# Shaping a nanobody to a DinB-like domain

This site on a DinB-like domain-containing protein from Chloroflexota poses a mixed chemical problem. Its helices present acidic side chains and histidines, while the neighbouring loops and strand offer aromatic rings and backbone polar groups. A binder has to cover the rings and find partners for the polar groups it buries, all without crowding the surface.

Target sequence: MSEDTREQLISKLETSQRQLTALLNSVADNQDWQPSPDAWSFRYQAAHLATVEKEAYWDRVTRIAAGENPHFEPYFNTGRDFSQHELGNSLREWAVTRRKIIDFVRSLPQEKITLTGTHDTFGTITVLDVLQGMLDHDREHLGELTQLVADCRTEVQHS

Starting nanobody (VHH): QVQLQESGGGLVQSGGSLRLSCAASRNINIFSYMGWYRQAPGNQRELVASIVKSGRTFYVDSVKGRFTISRDIAENTVYLQMNSLNPEDTAVYYCKGFRTTSPSYAEYWGKGTQVTVSS

The two are predicted to dock like this:
Amino acid sequence: MSEDTREQLISKLETSQRQLTALLNSVADNQDWQPSPDAWSFRYQAAHLATVEKEAYWDRVTRIAAGENPHFEPYFNTGRDFSQHELGNSLREWAVTRRKIIDFVRSLPQEKITLTGTHDTFGTITVLDVLQGMLDHDREHLGELTQLVADCRTEVQHS
Amino acid sequence: QVQLQESGGGLVQSGGSLRLSCAASRNINIFSYMGWYRQAPGNQRELVASIVKSGRTFYVDSVKGRFTISRDIAENTVYLQMNSLNPEDTAVYYCKGFRTTSPSYAEYWGKGTQVTVSS
Repeated sequence: MSEDTREQLISKLETSQRQLTALLNSVADNQDWQPSPDAWSFRYQAAHLATVEKEAYWDRVTRIAAGENPHFEPYFNTGRDFSQHELGNSLREWAVTRRKIIDFVRSLPQEKITLTGTHDTFGTITVLDVLQGMLDHDREHLGELTQLVADCRTEVQHS
Repeated sequence: QVQLQESGGGLVQSGGSLRLSCAASRNINIFSYMGWYRQAPGNQRELVASIVKSGRTFYVDSVKGRFTISRDIAENTVYLQMNSLNPEDTAVYYCKGFRTTSPSYAEYWGKGTQVTVSS
């Protein structure tokens, strides 16, 4: 379970989103670059961030807080076609949903913070555990994207 | 394709210990998380323990304090140390890897290794 306070988690999520947004904006002109044919482009990376926030994280925090005792499976984007999602638009959509989640969680009364659901990967989880999972997910992408942006710049400079 | 191969299962007396290993054919840092699941006859496959890329670990209540998930990135291997085993731990144990950044394939499962705990 997370040891961070609600406000500490929120602050870390705001920081990780800013870092990811800055990285992805820095390669917007190369949003269709791929490190290999079986890897995501930056366009797909941004669309993934926006869709997981909207389709998984928002659903999880609201249903736990409603007392539904929900059960969650891992979220998949397998087979999704993001070719029509523009990177900048995806980042703006992501920012809207992240703000909505943060505002929702910040406003929750204390008795709702203790409510739980279950997840196939993480066991019993609270709303704060969902926020910690969002942070883990952001940091995973940040580490991967840092390397991918460097690789993209190297490849483009040698062309 | 990433392949996962479990080992270390077998027959053990109640109160005993086993260490399961899950060797990956590629660098395990590609996985957003890895975990151990188990399935006893007639039951659904259930979570036992998981580890995310940051190193945070998760356990179901029934194994907390007895089981430890760990990894060795240099060896591309995830372990499950199982102590104080009891007959209710008898199951086929499966290794799972999950990758969020793959357009084609997200879940990777091993073939399983049998753990049998005698009373």

Every structure and outcome here is computed, and none is measured. Residues are numbered sequentially along each chain, without an antibody numbering scheme. Each round applies one or more swaps to the incumbent, the best design so far, and is judged against it.

## 1. Ser50Gln

Ser50, in the nanobody's CDR2, rests against target Thr121 and hydrogen-bonds to its backbone. With glutamine here, the variant is expected to be a much weaker binder, and the starting design stays.

No reliable binding arrangement emerges, so there are no new contacts to read. The longer side chain probably lacks room so close to the target.

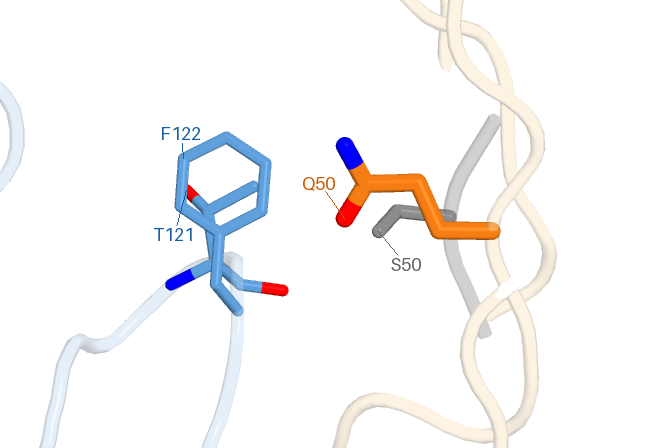
Ser50Gln beside target Thr121 and Phe122, with the old side chain in gray, the new one in orange and target residues in blue. Here and below, any dashes link polar atoms that lie close in one sampled model; the text goes by what most predictions agree on, which may be fewer bonds.

## 2. Phe98Ile and Ala106Gly

Both swaps lie in CDR3, where Phe98 contacts target Pro74 and Phe76, and Ala106 also meets Phe76. The pair is expected to make a stronger binder, and both swaps enter the incumbent.

Ile98 keeps both hydrophobic partners, while Gly106 only grazes Phe76. Nanobody Tyr105 now lies against Phe76 and bonds to the Asn77 backbone, and nanobody Lys96 gains a salt bridge to Asp120, although nanobody Tyr33 loses a hydrogen bond to Thr121. Smaller residues may let CDR3 settle around Phe76, but neither swap can be credited alone.

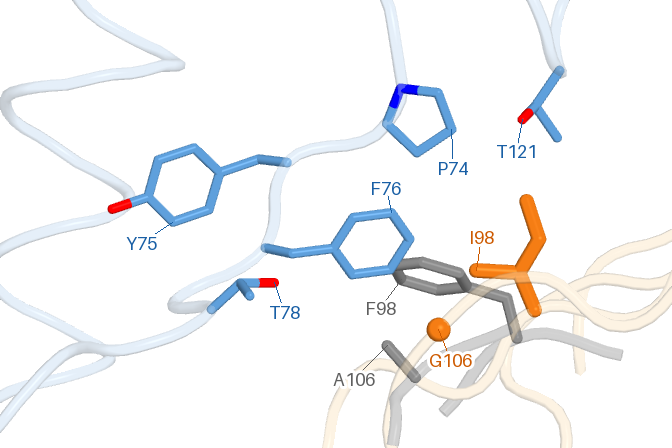
Phe98Ile and Ala106Gly with target Pro74, Tyr75 and Phe76.

## 3. Arg99His and Thr101Lys

In CDR3, Arg99 brushes target Phe76, while Thr101 sits against Glu140 and His141 and hydrogen-bonds to Glu144. A weaker binder is expected, so both swaps are dropped.

His99 remains marginal. Lys101 reaches Trp40 and forms a salt bridge with Glu144, but nanobody Pro103 leaves Ala39 and Trp40, and Tyr105 loses a bond to the target's Thr78 backbone. The new charge pair may not repay the disturbance to the loop, though either swap could be responsible.

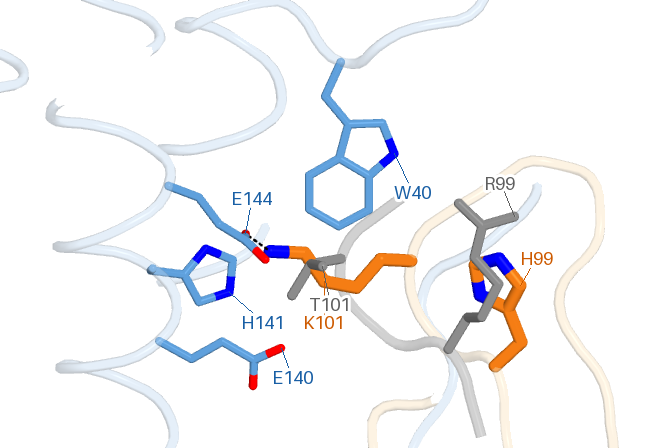
Thr101Lys and Arg99His with target Trp40, Glu140, His141 and Glu144.

## 4. Thr101Phe

This round changes only Thr101, the CDR3 neighbour of target Glu140, His141 and Glu144. The variant is expected to bind about as well as the incumbent and is not adopted.

Phe101 lies across the same residues without the hydrogen bond, and the backbone of nanobody Ser102 gains a bond to Trp40. The position apparently has room for bulk, and the threonine hydroxyl seems dispensable.

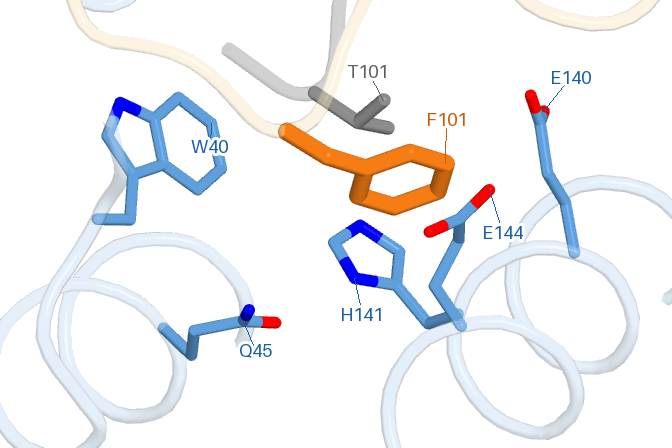
Thr101Phe with target Glu140, His141 and Glu144.

## 5. Ser50Gly

CDR2 Ser50, still touching target Thr121 and bonded to its backbone, loses its side chain. The result is expected to be a stronger binder, and Gly50 is carried forward.

Glycine makes no lasting contact, but nanobody Tyr33 now bonds to the Thr121 backbone. In CDR3, Thr100 gains contact with target His137 and Ser102 with Ala39. Nanobody Ser32 loses its bond to Glu140, and Tyr33 and Val52 leave Phe122. Together with the glutamine result, this suggests a cramped spot where clearing space lets a neighbour take over the hydrogen bond.

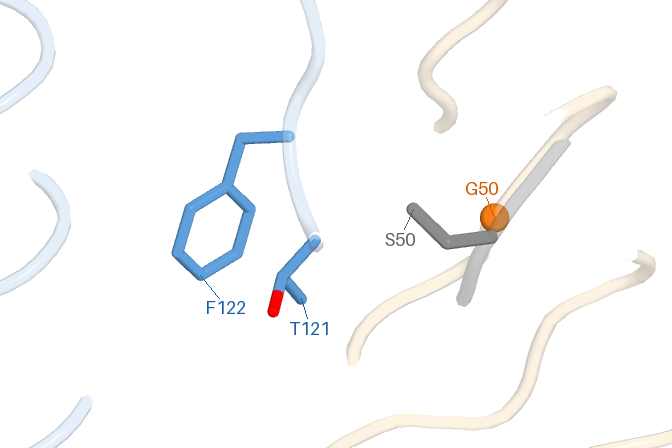
Ser50Gly beside target Thr121 and Phe122.

## 6. Tyr33Lys and Gly106Ile

Tyr33 in CDR1 leans on target Thr121 and bonds to its backbone, while Gly106 in CDR3 skims Phe76. This combination is expected to be a far weaker binder and is discarded.

The model cannot place the variant with confidence. Losing the tyrosine's ring and hydroxyl could explain that, as could forcing a branched side chain into the CDR3 loop.

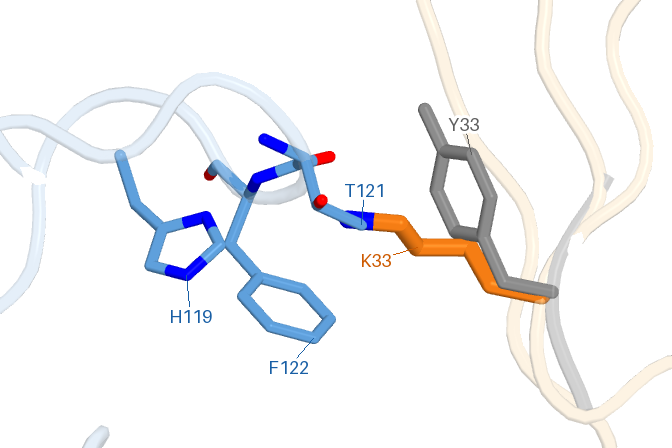
Tyr33Lys near target His119, Thr121 and Phe122, with the variant laid onto the earlier design's pose.

## 7. Tyr105Glu

Tyr105 in CDR3 touches target Trp40, His48, Phe76 and Asn77, and bonds to the Asn77 backbone. Expected binding is about level with the incumbent, which keeps its tyrosine.

Glu105 gives up Trp40 and His48 but stays against Phe76 and Asn77, bonding to the Asn77 backbone and to both backbone and side chain of Thr78. Other contacts reshuffle, with nanobody Ser32 regaining Glu140 and Thr100 leaving His137. Added hydrogen bonding plausibly offsets the lost aromatic contact.

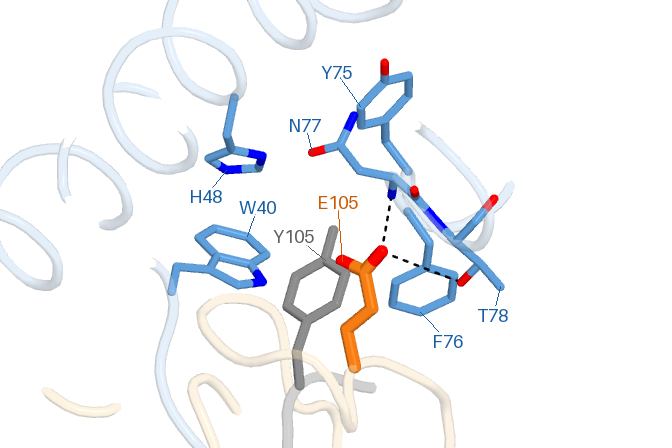
Tyr105Glu with target Trp40, His48, Phe76, Asn77 and Thr78.

## 8. Phe58Tyr

Phe58 in CDR2 lies against target Phe122. Adding a hydroxyl leaves expected binding essentially unchanged, and Phe58 stays.

Tyr58 makes the same contact between rings. Its hydroxyl finds no target partner, which probably explains why it adds nothing.

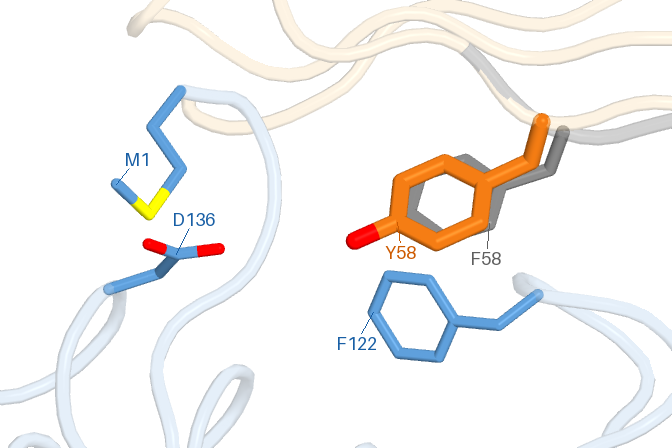
Phe58Tyr with target Phe122 and Asp136.

## 9. Ser102Gly

Ser102 in CDR3 nestles against target Ala39 and Trp40 and hydrogen-bonds to the Trp40 backbone. The glycine variant is expected to be a much weaker binder and is set aside.

Gly102 bonds to Trp40 through its own backbone, but the snug contact with Ala39 and Trp40 disappears. Nanobody Thr100 also leaves His137, while Ser32 regains Glu140. The serine likely anchors this part of CDR3, and glycine may also make the loop too flexible.

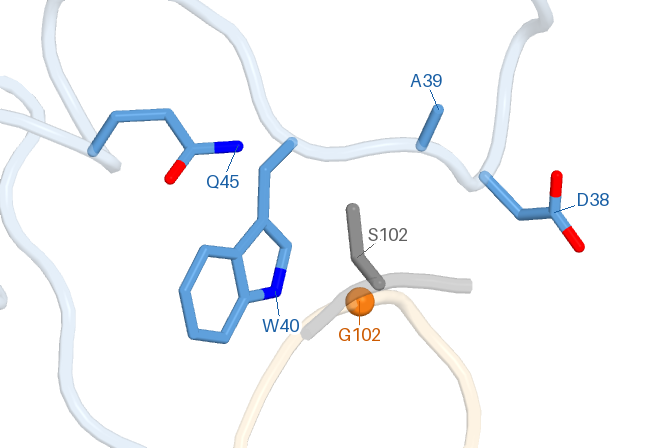
Ser102Gly with target Asp38, Ala39 and Trp40.

## 10. Ser104Tyr

Ser104 sits in CDR3 without any persistent target contact. With tyrosine in its place, the design is expected to be a stronger binder and becomes the incumbent.

Tyr104 has no lasting target contact either, and the gain appears at nanobody Thr100, which bonds to Glu140. An effect on loop shape is possible, but the contacts do not establish the cause.

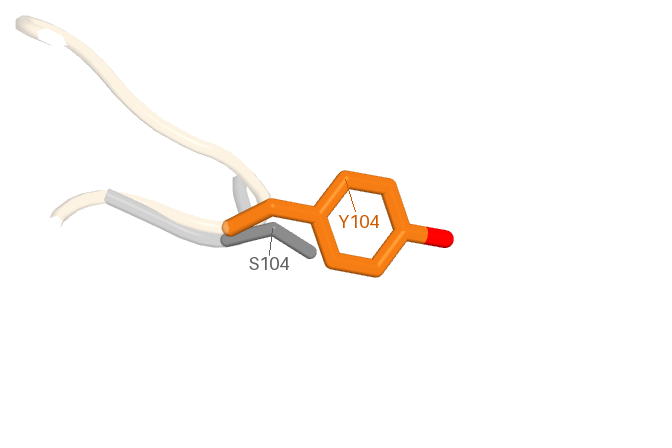
Ser104Tyr, with no target residue close enough to be drawn.

## 11. Gly106Tyr

Gly106 in CDR3 makes only glancing contact with target Phe76. A far weaker binder is expected from tyrosine here, so glycine remains.

No dependable pose is found. Because this swap stands alone, it shows that bulk at position 106 can be enough to upset the model, probably by crowding Phe76 or distorting a backbone shape that suits glycine.

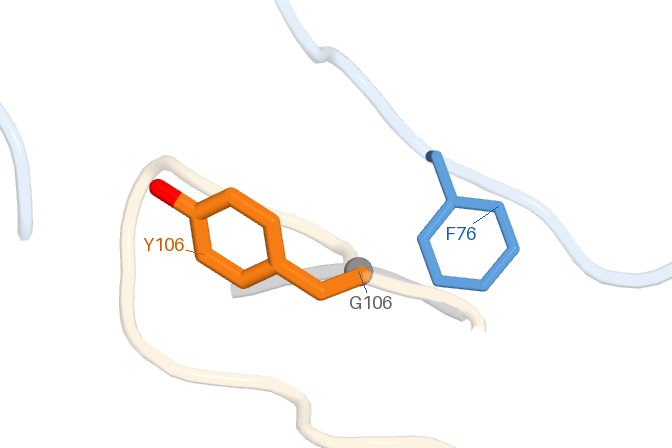
Gly106Tyr near target Phe76, with the variant laid onto the earlier design's pose.

## 12. Tyr33Thr and Gly106Arg

These swaps replace CDR1 Tyr33, which holds target Thr121 and its backbone, and CDR3 Gly106, at the edge of Phe76. The variant is expected to be a much weaker binder, and neither swap is kept.

The nanobody shifts on the target. Thr33 scarcely reaches Thr121 and Phe122, and Arg106 finds no stable partner. Nanobody Ile98 leaves Phe76 for Thr121, framework Tyr37 moves its backbone partner from Asp120 to Thr121, and Thr100 loses its bond to Glu140. Bulk at 106 is again a suspect, so the cost of losing Tyr33 remains uncertain.

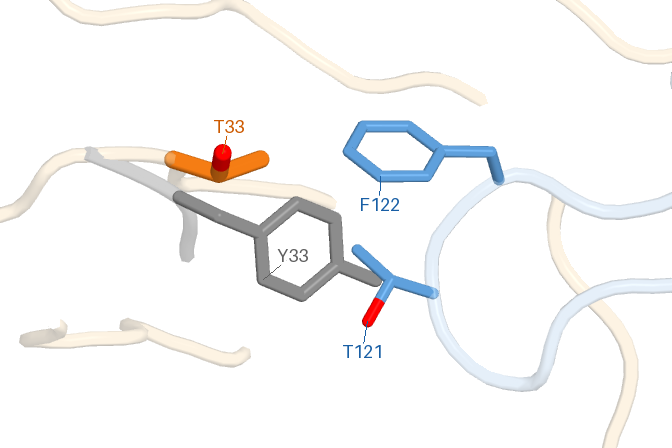
Tyr33Thr beside target Thr121 and Phe122.

## 13. Phe58Tyr

CDR2 Phe58, resting on target Phe122, is swapped again, now with Tyr104 present. The variant is expected to be neither a stronger nor a weaker binder, and the incumbent stands.

Tyr58 retains Phe122. Nanobody Leu47 gains contact with Phe122 and Lys53 with Glu140, while Thr100 loses its bond to Glu140. Either ring seems to serve.

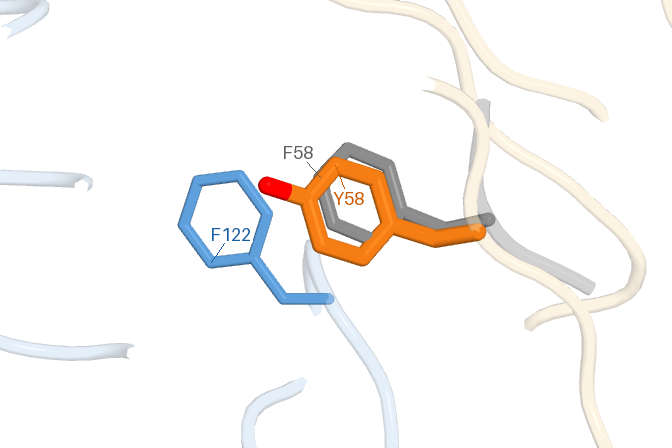
Phe58Tyr beside target Phe122.

## 14. Thr100Gly

Thr100 in CDR3 contacts target His137, hydrogen-bonds to Glu140 and bonds through its backbone to His141. Removing its side chain is expected to give a far weaker binder, so threonine stays.

Gly100 only brushes Trp40 and His141. New contacts from nanobody Pro103 to Asp38 and Tyr105 to Asn77 do not compensate. Threonine probably suits this helix by combining a hydroxyl for the acid with a compact branch that steadies the loop.

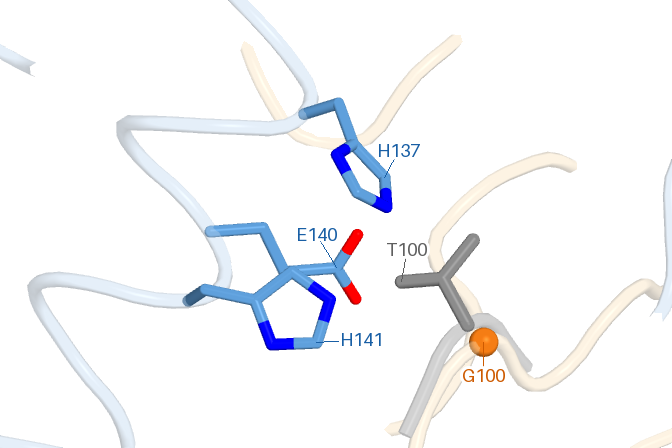
Thr100Gly with target His137, Glu140 and His141.

## 15. Tyr105Phe

CDR3 Tyr105 now lies against target Trp40, His48 and Phe76 and bonds to both backbone and side chain of Asn77. Without its hydroxyl, the design is expected to be a much weaker binder, and the swap is rejected.

Phe105 keeps only Trp40. Nanobody Thr100 loses its bond to His141, Thr101 leaves Glu144 and Ser102 leaves Ala39, while new contacts form around target Thr121 and Phe122. Since glutamate was tolerated in an earlier incumbent, hydrogen bonding to the Asn77 loop seems to matter more than the ring alone.

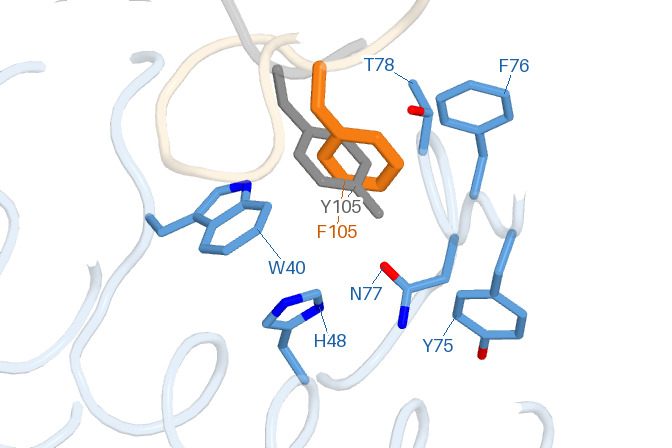
Tyr105Phe with target Trp40, His48, Phe76 and Asn77.

## 16. Tyr105Met

Methionine replaces the same CDR3 tyrosine, which spans target Trp40, His48 and Phe76 and bonds to Asn77. This variant is expected to be a weaker binder and is not retained.

Met105 touches Trp40, Phe76 and Asn77 but makes no hydrogen bond, and nanobody Thr100 loses its bonds to Glu140 and His141. A flexible chain may fill the space better than phenylalanine does, while still lacking the polar anchor that tyrosine and glutamate supply.

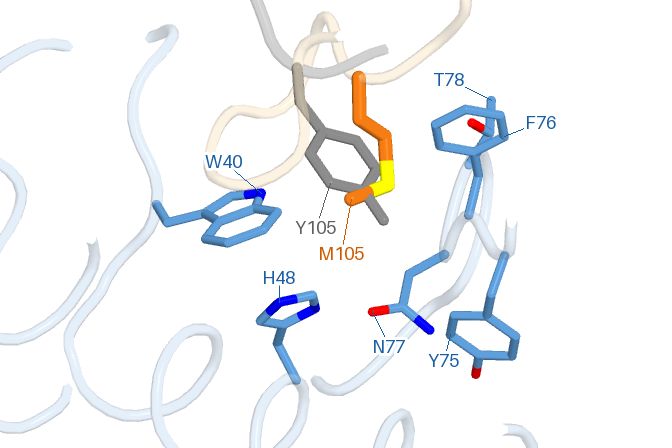
Tyr105Met with target Trp40, His48, Phe76 and Asn77.

## 17. Arg56Gln and Tyr105Trp

Arg56 in CDR2 lies along target Gln132 and forms a salt bridge with Asp136. Tyr105 in CDR3 links Trp40, His48, Phe76 and Asn77. Together the swaps are expected to yield a far weaker binder, and the incumbent is unchanged.

The variant has no trustworthy placement. Glutamine removes the positive charge, while tryptophan adds bulk and lacks the hydroxyl, so either could account for the loss.

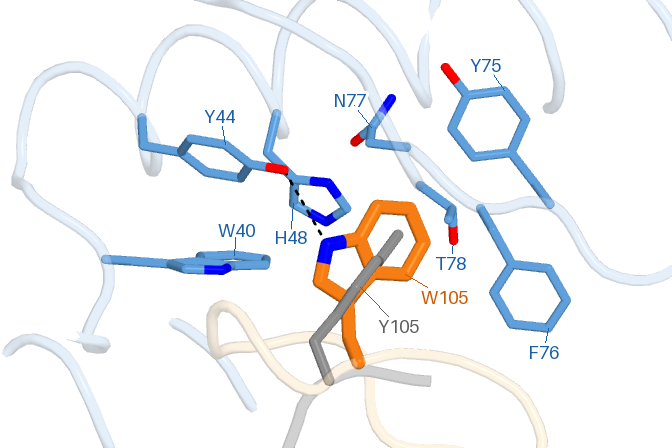
Tyr105Trp with target Trp40, Tyr44, His48, Phe76 and Asn77.

## What the target wants from a binder

The best design is the incumbent from round 10, carrying Ser50Gly, Phe98Ile, Ser104Tyr and Ala106Gly. It is expected to be a much stronger binder than the starting nanobody, and its interface is modelled with confidence.

Final nanobody: QVQLQESGGGLVQSGGSLRLSCAASRNINIFSYMGWYRQAPGNQRELVAGIVKSGRTFYVDSVKGRFTISRDIAENTVYLQMNSLNPEDTAVYYCKGIRTTSPYYGEYWGKGTQVTVSS

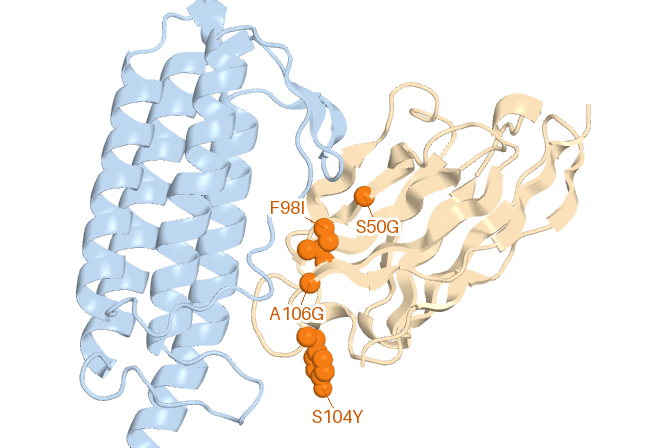
The whole final complex, with the target in pale blue, the binder in pale orange and side chains that differ from the start as orange spheres.

The predictions favor a CDR3 anchored by side chains that both fit closely and hydrogen-bond. Nanobody Thr100 engages target His137, Glu140 and His141, Ser102 holds Ala39 and Trp40, and Tyr105 bonds to Asn77 while touching Trp40, His48 and Phe76. Nanobody Ile98 and Glu107 also cover Phe76.

Outside CDR3, nanobody Tyr33 and Tyr37 bond to the target backbone at Thr121 and Asp120, and either phenylalanine or tyrosine at 58 suits Phe122. Nanobody Lys53, Arg56 and Arg99 pair with target Glu140, Asp136 and Glu144 respectively. These basic residues and the tyrosines at 33 and 37 are never swapped alone, so their individual worth is uncertain.

The predictions also favor glycine at nanobody position 50, a small residue at 106 and, for less clear reasons, tyrosine at 104, while 101 tolerates a ring. They weigh against bulk at 50 or 106, glycine at 100 or 102, and a side chain at 105 that cannot hydrogen-bond to the target's Asn77 loop.